Designing a minibinder against a bacterial peptidase A2 domain-containing protein

Target sequence: MGHIMSNIAIKGEKGEQTLTEILVDTGATYTVLSPEVVKEVGAMKASFTTDVELGDGRKVKAAVYLASASIDGREGPVIILSFEGAKEVIGVQTLESLGLKLDPTTGKLKATRPKGVAYFYNMSCSISKKL

Starting binder sequence: DEVDVYVNVIPGFNEEDKKAFKKFAKLFKSKKKIPGVEVVGFFGKEGDTANPLVLYENAIFMVSLDVKKLSKKEALEKIKKILEKAFEEYKKLQ

Here is the predicted structure of the unmutated complex.
Amino acid sequence: MGHIMSNIAIKGEKGEQTLTEILVDTGATYTVLSPEVVKEVGAMKASFTTDVELGDGRKVKAAVYLASASIDGREGPVIILSFEGAKEVIGVQTLESLGLKLDPTTGKLKATRPKGVAYFYNMSCSISKKL
Amino acid sequence: DEVDVYVNVIPGFNEEDKKAFKKFAKLFKSKKKIPGVEVVGFFGKEGDTANPLVLYENAIFMVSLDVKKLSKKEALEKIKKILEKAFEEYKKLQ
Repeated sequence: MGHIMSNIAIKGEKGEQTLTEILVDTGATYTVLSPEVVKEVGAMKASFTTDVELGDGRKVKAAVYLASASIDGREGPVIILSFEGAKEVIGVQTLESLGLKLDPTTGKLKATRPKGVAYFYNMSCSISKKL
Repeated sequence: DEVDVYVNVIPGFNEEDKKAFKKFAKLFKSKKKIPGVEVVGFFGKEGDTANPLVLYENAIFMVSLDVKKLSKKEALEKIKKILEKAFEEYKKLQ
């Protein structure tokens, strides 16, 4: 995948903030945003953290948030991981929630779903314990 | 027919988180009740996708369903069946 950037609006209890030119990272399951963003919009903070392994092998504990996300007029729930010094990315879960996918030929997001394919995250064989 | 569905499960929610989730759910205009589920939050339809978000027991269930060819009634019935199956599988893992 090439380097794909997107704008994304994040909305929580306190308000909405539009972030510009955020990397779309298909290697990241969850969206990662800075503590400043999630606090400013008032995203819902879960009482637990999760472990995240960074690209350089370091492991950090990330706070877990829920918020509303919007890209190109599509709105849906987003799971956000957040920790100090986070490099902000849009993860696959957000794209799937919004019904978007990366178009590698144009380097842009497009609104689509594969016809005739059911995607179940652990419905038939397992429900993942990872978070 | 095959169904285009995405489901993600986030366990670990305690009673304080459940209270916060109810408050969070008020951000969204569309809420539907599903029989057998105490707290339900739905996100509104955006384009061709329905994005229900449901709190069940100690977990958030996130569903993304393609509804382009479905009536509202058909979409709700499919979401109900998907969630019932997901709840069953989740309970087996507890």

All structures and binding outcomes described here are computed predictions, with no affinity measurements behind them.

(1) The T49A+E89Q+L93M mutant was predicted to bind about as well as the parent, meaning the best design so far, here the starting binder. Ala49 lacked the hydroxyl with which Thr49 had hydrogen-bonded to target Arg74. Helical position 93 exchanged target Ile127 for Phe120, which Gln89 also grazed. Binder Ser64 lost its bond to the backbone of target Glu96, so these polar links appeared dispensable or compensated. The swaps were dropped.

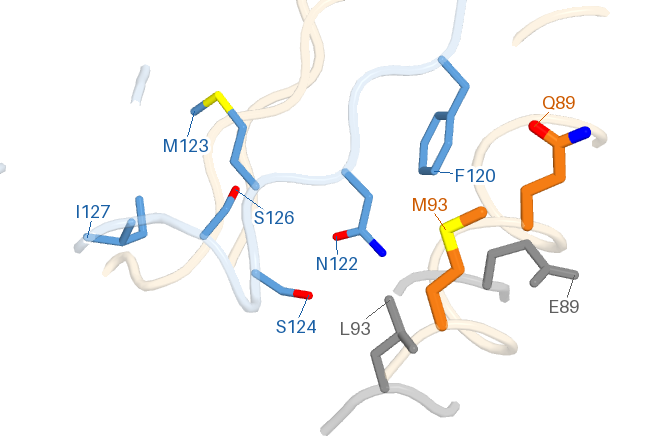
L93M and E89Q near target Phe120 and Ile127, with old side chains gray, new ones orange and target residues blue. Only one of the repeated predictions is pictured each time, with dashes for its possible hydrogen bonds; a bond that most other predictions lack is treated as absent in the text.

(2) According to the model, Y6Q+D17L+F43R probably lowered affinity greatly, and it was discarded. No reliable pose emerged. In the parent, Tyr6 on the first strand had rested against target Glu96 and Tyr119, while Asp17 on the first helix had hydrogen-bonded to the side chain and backbone of target Ser47. Leucine cannot make such bonds, and glutamine lacks the ring, so either loss could have mattered. Phe43 had made no lasting contact.

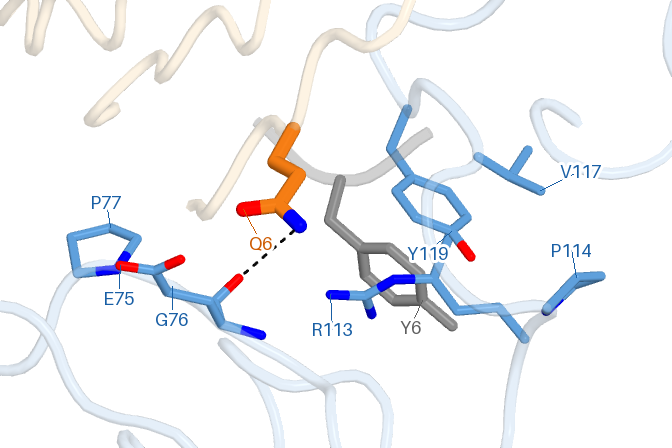
Y6Q with target residues including Pro114, Val117 and Tyr119.

(3) Between V5R+F13L and the parent, predicted binding was a tie, and the parent was kept. In a shifted pose, Arg5 lay against target Tyr121, whereas Val5 had only brushed target Val117 and Ala118. The smaller Leu13 gave up the loop phenylalanine's contacts with target Met44 and Phe48, and binder Tyr6 and Ser64 also lost their partners. The new contact may have offset these losses.

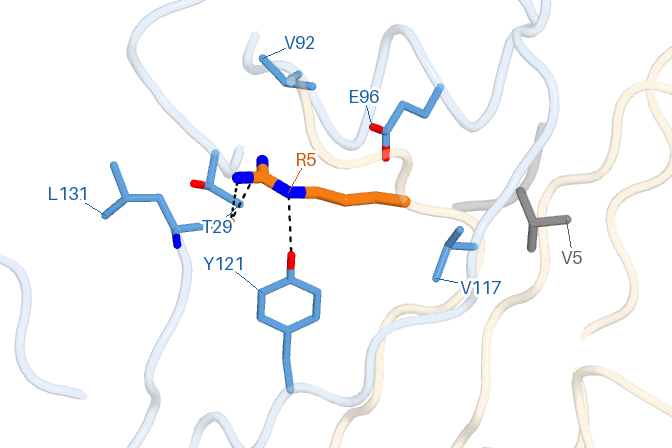
V5R near target Val117 and Tyr121, with the old binder superimposed on the new pose.

(4) F13M+L27V+D66E was computed to be roughly equivalent to the parent in affinity and was not retained. Met13 only skimmed target Met44 and Phe48, again suggesting that the ring at this position was not essential. The shorter Val27, on the first helix, kept target Glu13 but lost Gly12. Glu66, longer than the aspartate it replaced, added a salt bridge to the existing contact with target Arg113, without net benefit to the mutant.

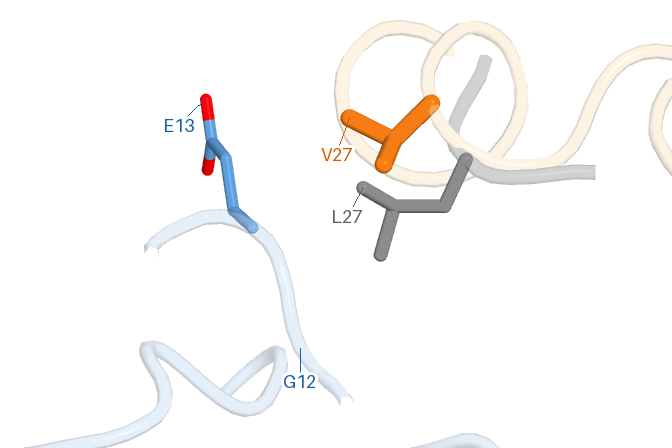
L27V beside target Gly12 and Glu13.

(5) Compared with the parent, the binder carrying I10L+F42H+M62L showed a large gain in predicted affinity and became the new parent. Ile10 had touched target Phe48 and Ile79, whereas Leu10, branching farther from the backbone, reached Val64, Leu66, Ile79 and Met123. Leu62 preserved methionine's contacts with target Pro77 and Ile79, and nearby binder Ile60 gained target Leu66. His42 lightly touched target Glu75, where phenylalanine had had no partner. A closer fit between the binder's strands and this hydrophobic surface was a plausible cause, although no swap was tested alone.

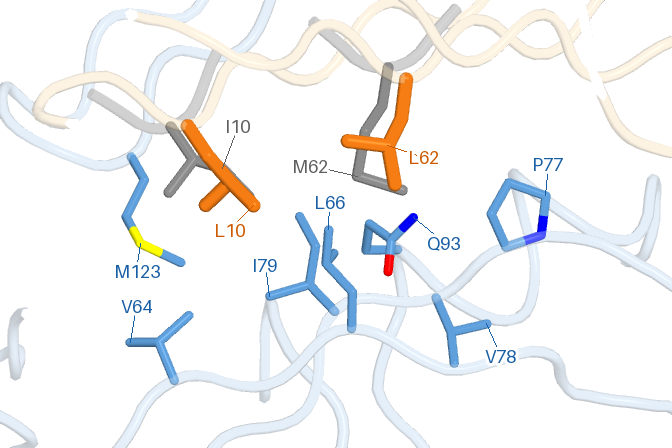
I10L and M62L among target Val64, Leu66, Pro77, Ile79 and Met123.

(6) The Y90Q+L93I mutant was expected to bind far less tightly than the parent and was rejected. Both swaps lay in the second helix, and the binder adopted a different pose. Tyr90 had skirted target Phe120 and Asn122, whereas Gln90 met target Ile127, which position 93 no longer reached. Such peripheral contacts hardly explained the size of the loss; the tyrosine may have supported the binder's own fold.

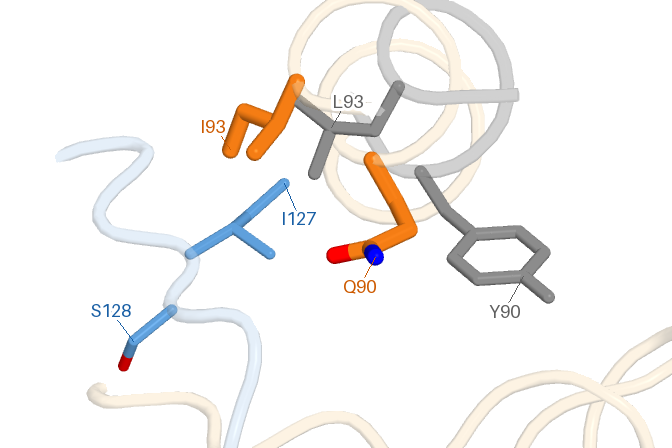
L93I and Y90Q near target Ile127 and Ser128, with the old binder superimposed on the new pose.

(7) In the model, Y6W+D48G+A86I probably reduced affinity, so the parent stood. The binder moved, and Trp6 held neither of tyrosine's partners, target Glu96 and Tyr119, suggesting that a larger ring was no substitute. Gly48 removed the carboxylate that had paired with target Arg74 and merely grazed target Arg113. Ile86 lost alanine's faint contact with target Phe120, from which binder Val9 also separated.

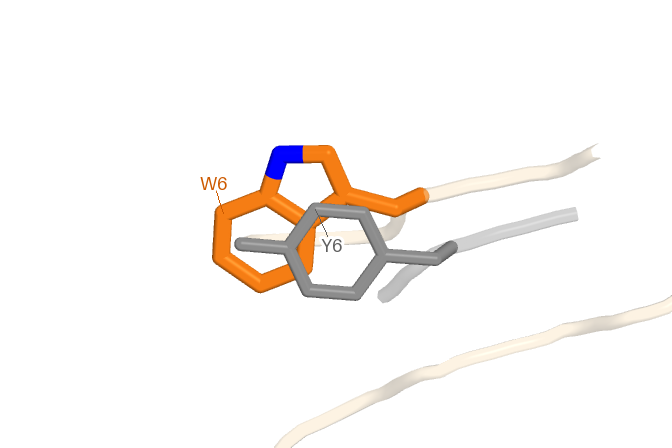
Y6W, with the old binder superimposed on the new pose and no target residue close enough to draw.

(8) For L27M+L93F, the predicted advantage in binding lay with the parent, which was kept. Each new side chain retained its predecessor's partners: target Lys11 and Gly12 for Met27, and target Ile127 for Phe93. The pose nevertheless shifted, parting binder Asn8 from target Gln93 and binder Val9 from target Phe120. The local contacts did not reveal which swap was responsible.

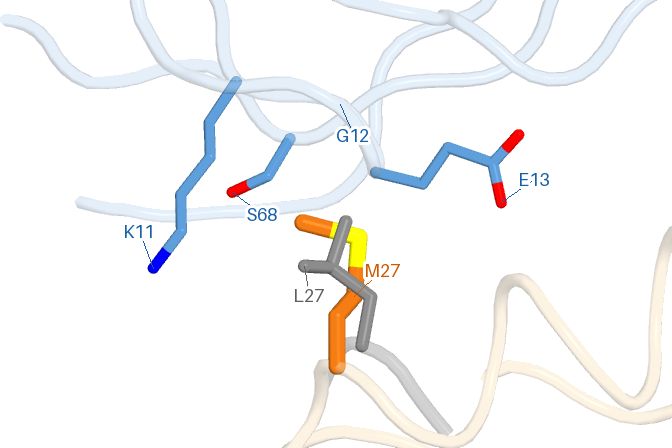
L27M beside target Lys11, Gly12 and Glu13.

(9) D48P+L62Q+D66P was computed to bind much more weakly than the parent and was set aside. Gln62 placed a polar amide where leucine had covered target Pro77 and Ile79, and made only glancing contacts, probably a poor match for that nonpolar patch. Pro48 forfeited the salt bridge to target Arg74, while Pro66 settled against target Arg113. As the pose moved, binder Val5 lost its backbone hydrogen bonds with target Val117 and Tyr119.

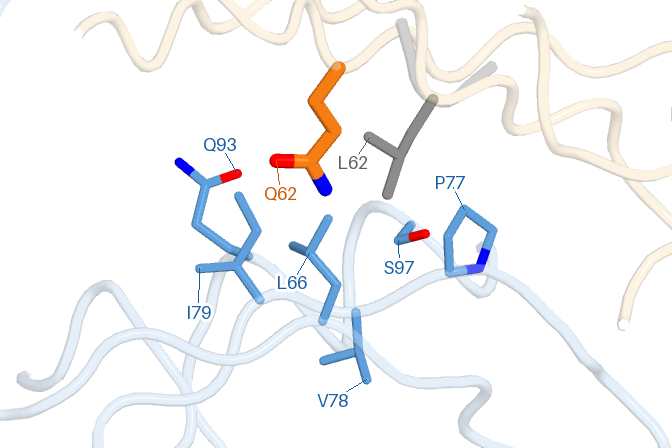
L62Q near target Pro77, Ile79, Gln93 and Ser97.

(10) Relative to the parent, E2K+F24H showed a large loss of predicted affinity and was not carried forward. Phe24, on the first helix, had lain against target Met44, Leu66 and Ala67. The smaller, more polar His24 kept Met44 but left the other two and hydrogen-bonded to target Glu13, apparently a poor trade for hydrophobic burial. Lys2 reversed a charge and lost glutamate's light contacts around target Lys115. The pose shifted as well.

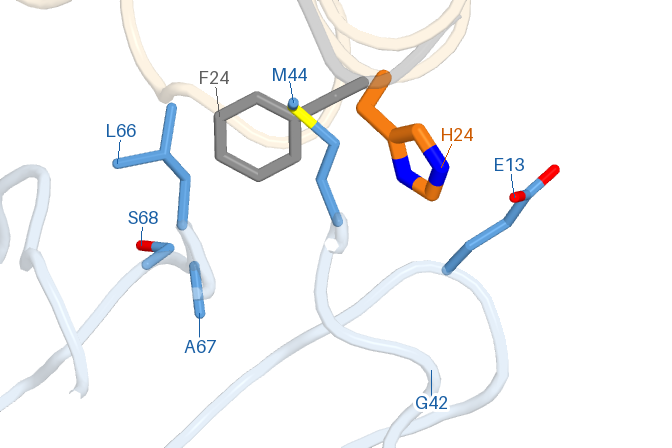
F24H with target Glu13, Met44, Leu66 and Ala67.

(11) The V37L+G47Q mutant was predicted to bind more tightly than the parent and replaced it. Gly47, in a loop, had made no lasting contact, whereas Gln47 hydrogen-bonded to the backbone of target Glu75. Position 37 stayed clear of the target before and after. Binder Phe13 and Asp17 gained target Ala46, and Thr49 gained target Leu98, although Val5 and Val7 lost contacts along target residues 118 to 120. The new bond was the most direct explanation, but an internal effect of Leu37 remained possible.

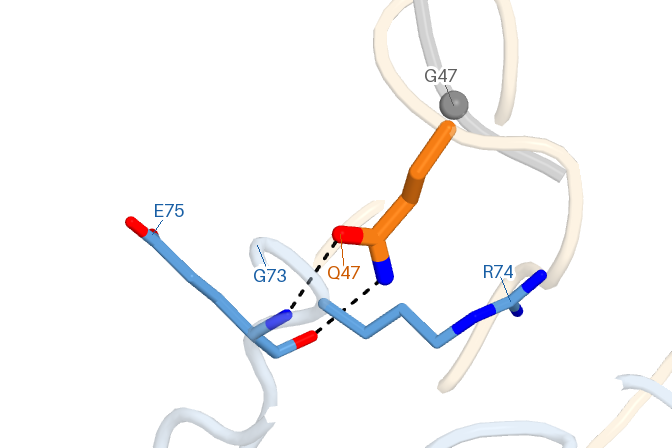
G47Q beside target Gly73, Arg74 and Glu75.

(12) By the model's estimate, E2W+L53N probably weakened binding severely, and it was discarded. The complex could not be placed with confidence. Leu53, on the fourth strand, had rested on target Pro77, whose nonpolar ring would be poorly served by asparagine. Glu2 had only brushed target Lys115, but both mutants that removed this acid fared badly, so a contribution from its charge could not be excluded.

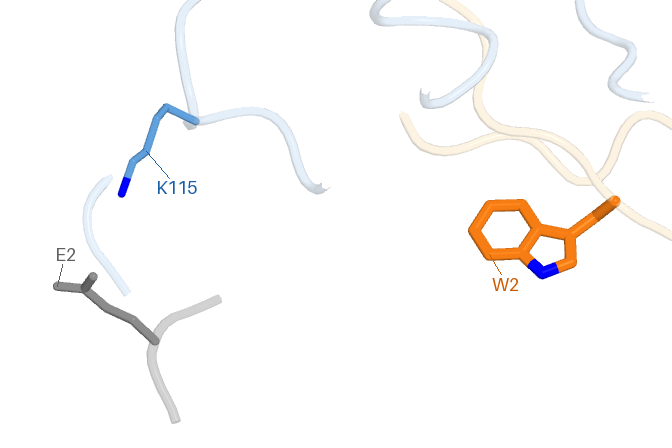
E2W near target Lys115, with the mutant superimposed on the parent's pose.

(13) Predicted binding was about even between F24W+L53V+L93P and the parent, which remained in place. Trp24 kept target Met44, Leu66 and Ala67 and extended to Pro77, which Val53 also still touched. Unlike histidine and asparagine earlier, these replacements preserved the hydrophobic character of their sites, which may explain the tolerance. Position 93 was free of the target as leucine or proline. Binder Asp4 gained hydrogen bonds to the target backbone, while binder Phe21 lost target Met44.

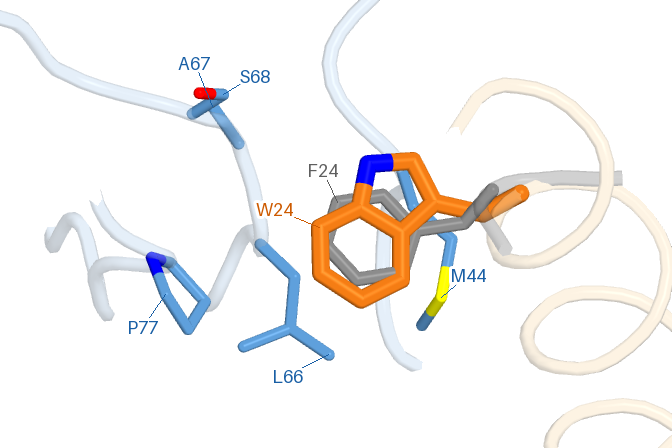
F24W among target Met44, Leu66, Ala67 and Pro77.

(14) V7I+K78H was computed to bind about as strongly as the parent and was not adopted. Val7, in the first strand, had just reached target Tyr119, whereas Ile7 formed a backbone hydrogen bond with target Phe120. Such a bond depends on strand placement more than on side-chain identity, and it brought no evident benefit. Helical position 78 engaged the target as neither lysine nor histidine.

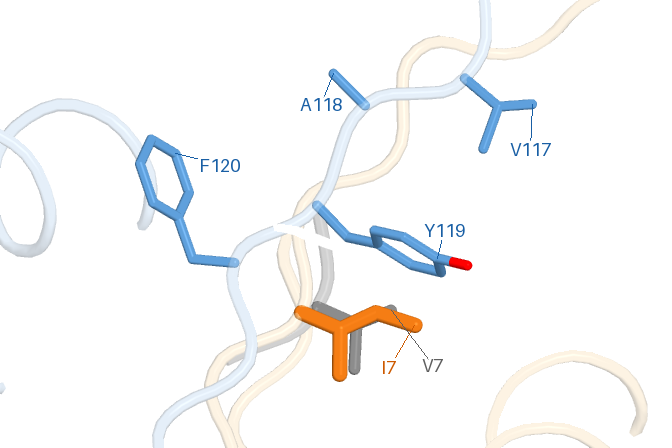
V7I alongside target Val117, Ala118, Tyr119 and Phe120.

(15) Against the parent, the binder carrying D4L+N51F+I82F showed a steep fall in predicted affinity and was rejected. Asn51 had tied its loop to the backbones of target Glu75 and Ser97 through hydrogen bonds; Phe51 lay along target Glu75 to Pro77 but could form no such bonds. Leu4 exchanged a bond to target Arg113 and contact with Lys115 for packing against Pro114 and Val117. Phe82 newly reached target Leu131. The added nonpolar contact apparently failed to replace the polar anchors.

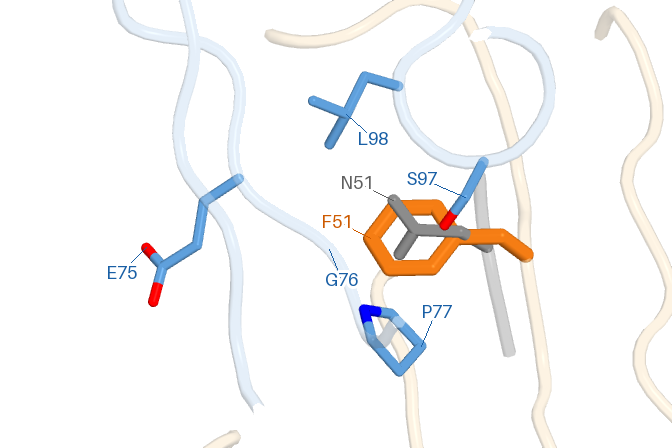
N51F with target Glu75, Gly76, Pro77 and Ser97.

(16) The G12Q+I60Y mutant was expected to bind less tightly than the parent and was dropped. Ile60, on the fifth strand, had fitted against target Leu66 and Ile79; Tyr60 kept Leu66 but exchanged Ile79 for Met44. The pose shifted and binder Phe21 lost target Met44, consistent with crowding by the larger ring. Gln12 lost glycine's slight contact with target Ser47 and Phe48. A new salt bridge from binder Glu89 to target Lys129 evidently did not compensate.

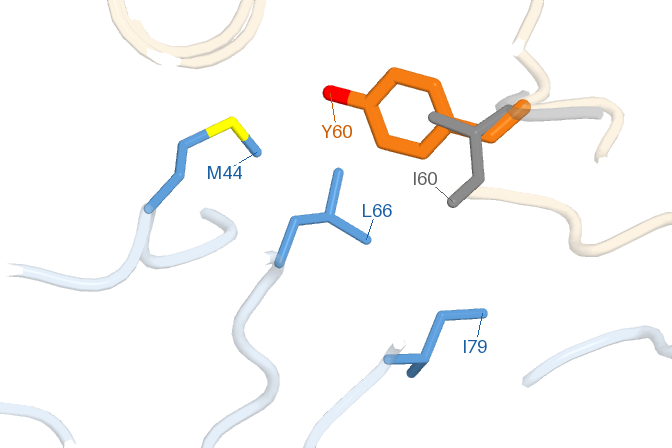
I60Y near target Met44, Leu66 and Ile79.

(17) According to the model, V5A+D17I+Y90I probably cost a great deal of affinity, and the parent was retained. No dependable pose was found. Val5 had made only marginal contacts around target Val117, as had Tyr90 with target Phe120 and Met123. Ile17, like leucine before it, removed the carboxylate that hydrogen-bonded to target Ser47. This recurrence implicated Asp17, although Tyr90 had also been replaced in an earlier unfavorable mutant.

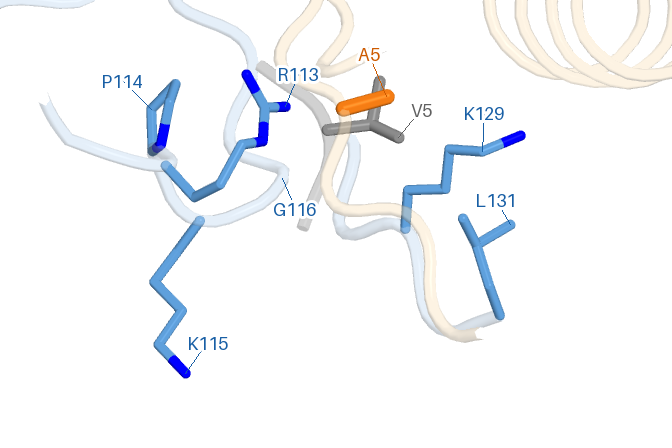
V5A near target Arg113, Lys115 and Gly116, with the mutant superimposed on the parent's pose.

The best design overall was mutant 11, which carried I10L+V37L+F42H+G47Q+M62L relative to the start. It was predicted to bind far better than the starting binder, with a confidently modelled interface.

Final binder sequence: DEVDVYVNVLPGFNEEDKKAFKKFAKLFKSKKKIPGLEVVGHFGKEQDTANPLVLYENAIFLVSLDVKKLSKKEALEKIKKILEKAFEEYKKLQ

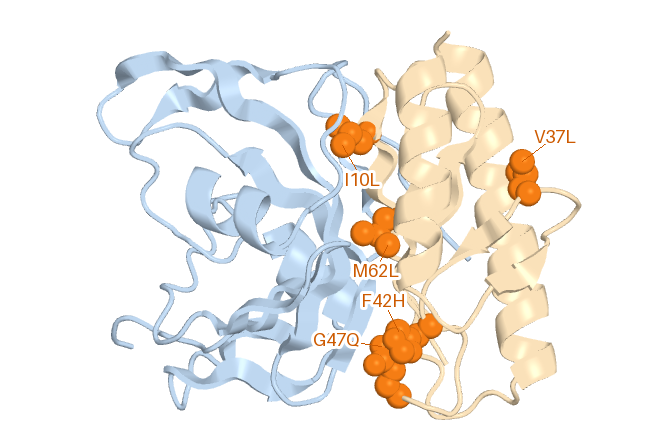
The final complex, with the target pale blue, the binder pale orange and side chains differing from the start as orange spheres.

The predictions favored hydrophobic cover of the target surface formed by Met44, Phe48, Leu66, Pro77 and Ile79. On the binder, this meant leucine at 10 and 62, isoleucine at 60, leucine or valine at 53, and phenylalanine or tryptophan at 24. Around this core, they favored polar anchors: Asp17 for target Ser47, Asp48 for target Arg74, His42 and Gln47 for target Glu75, and Asn51 for the backbones of target Glu75 and Ser97. Binder Tyr6, lying against target Glu96 and Tyr119, was best left unchanged, as were Glu2 and Tyr90 despite their slight contacts.

Because swaps were always tested together, these assignments remained inferences. The predictions disfavored mutants with polar residues at binder positions 24, 53 or 62, a bulky ring at 60, nonpolar replacements for Asp17 or Asn51, or loss of the acid at 48.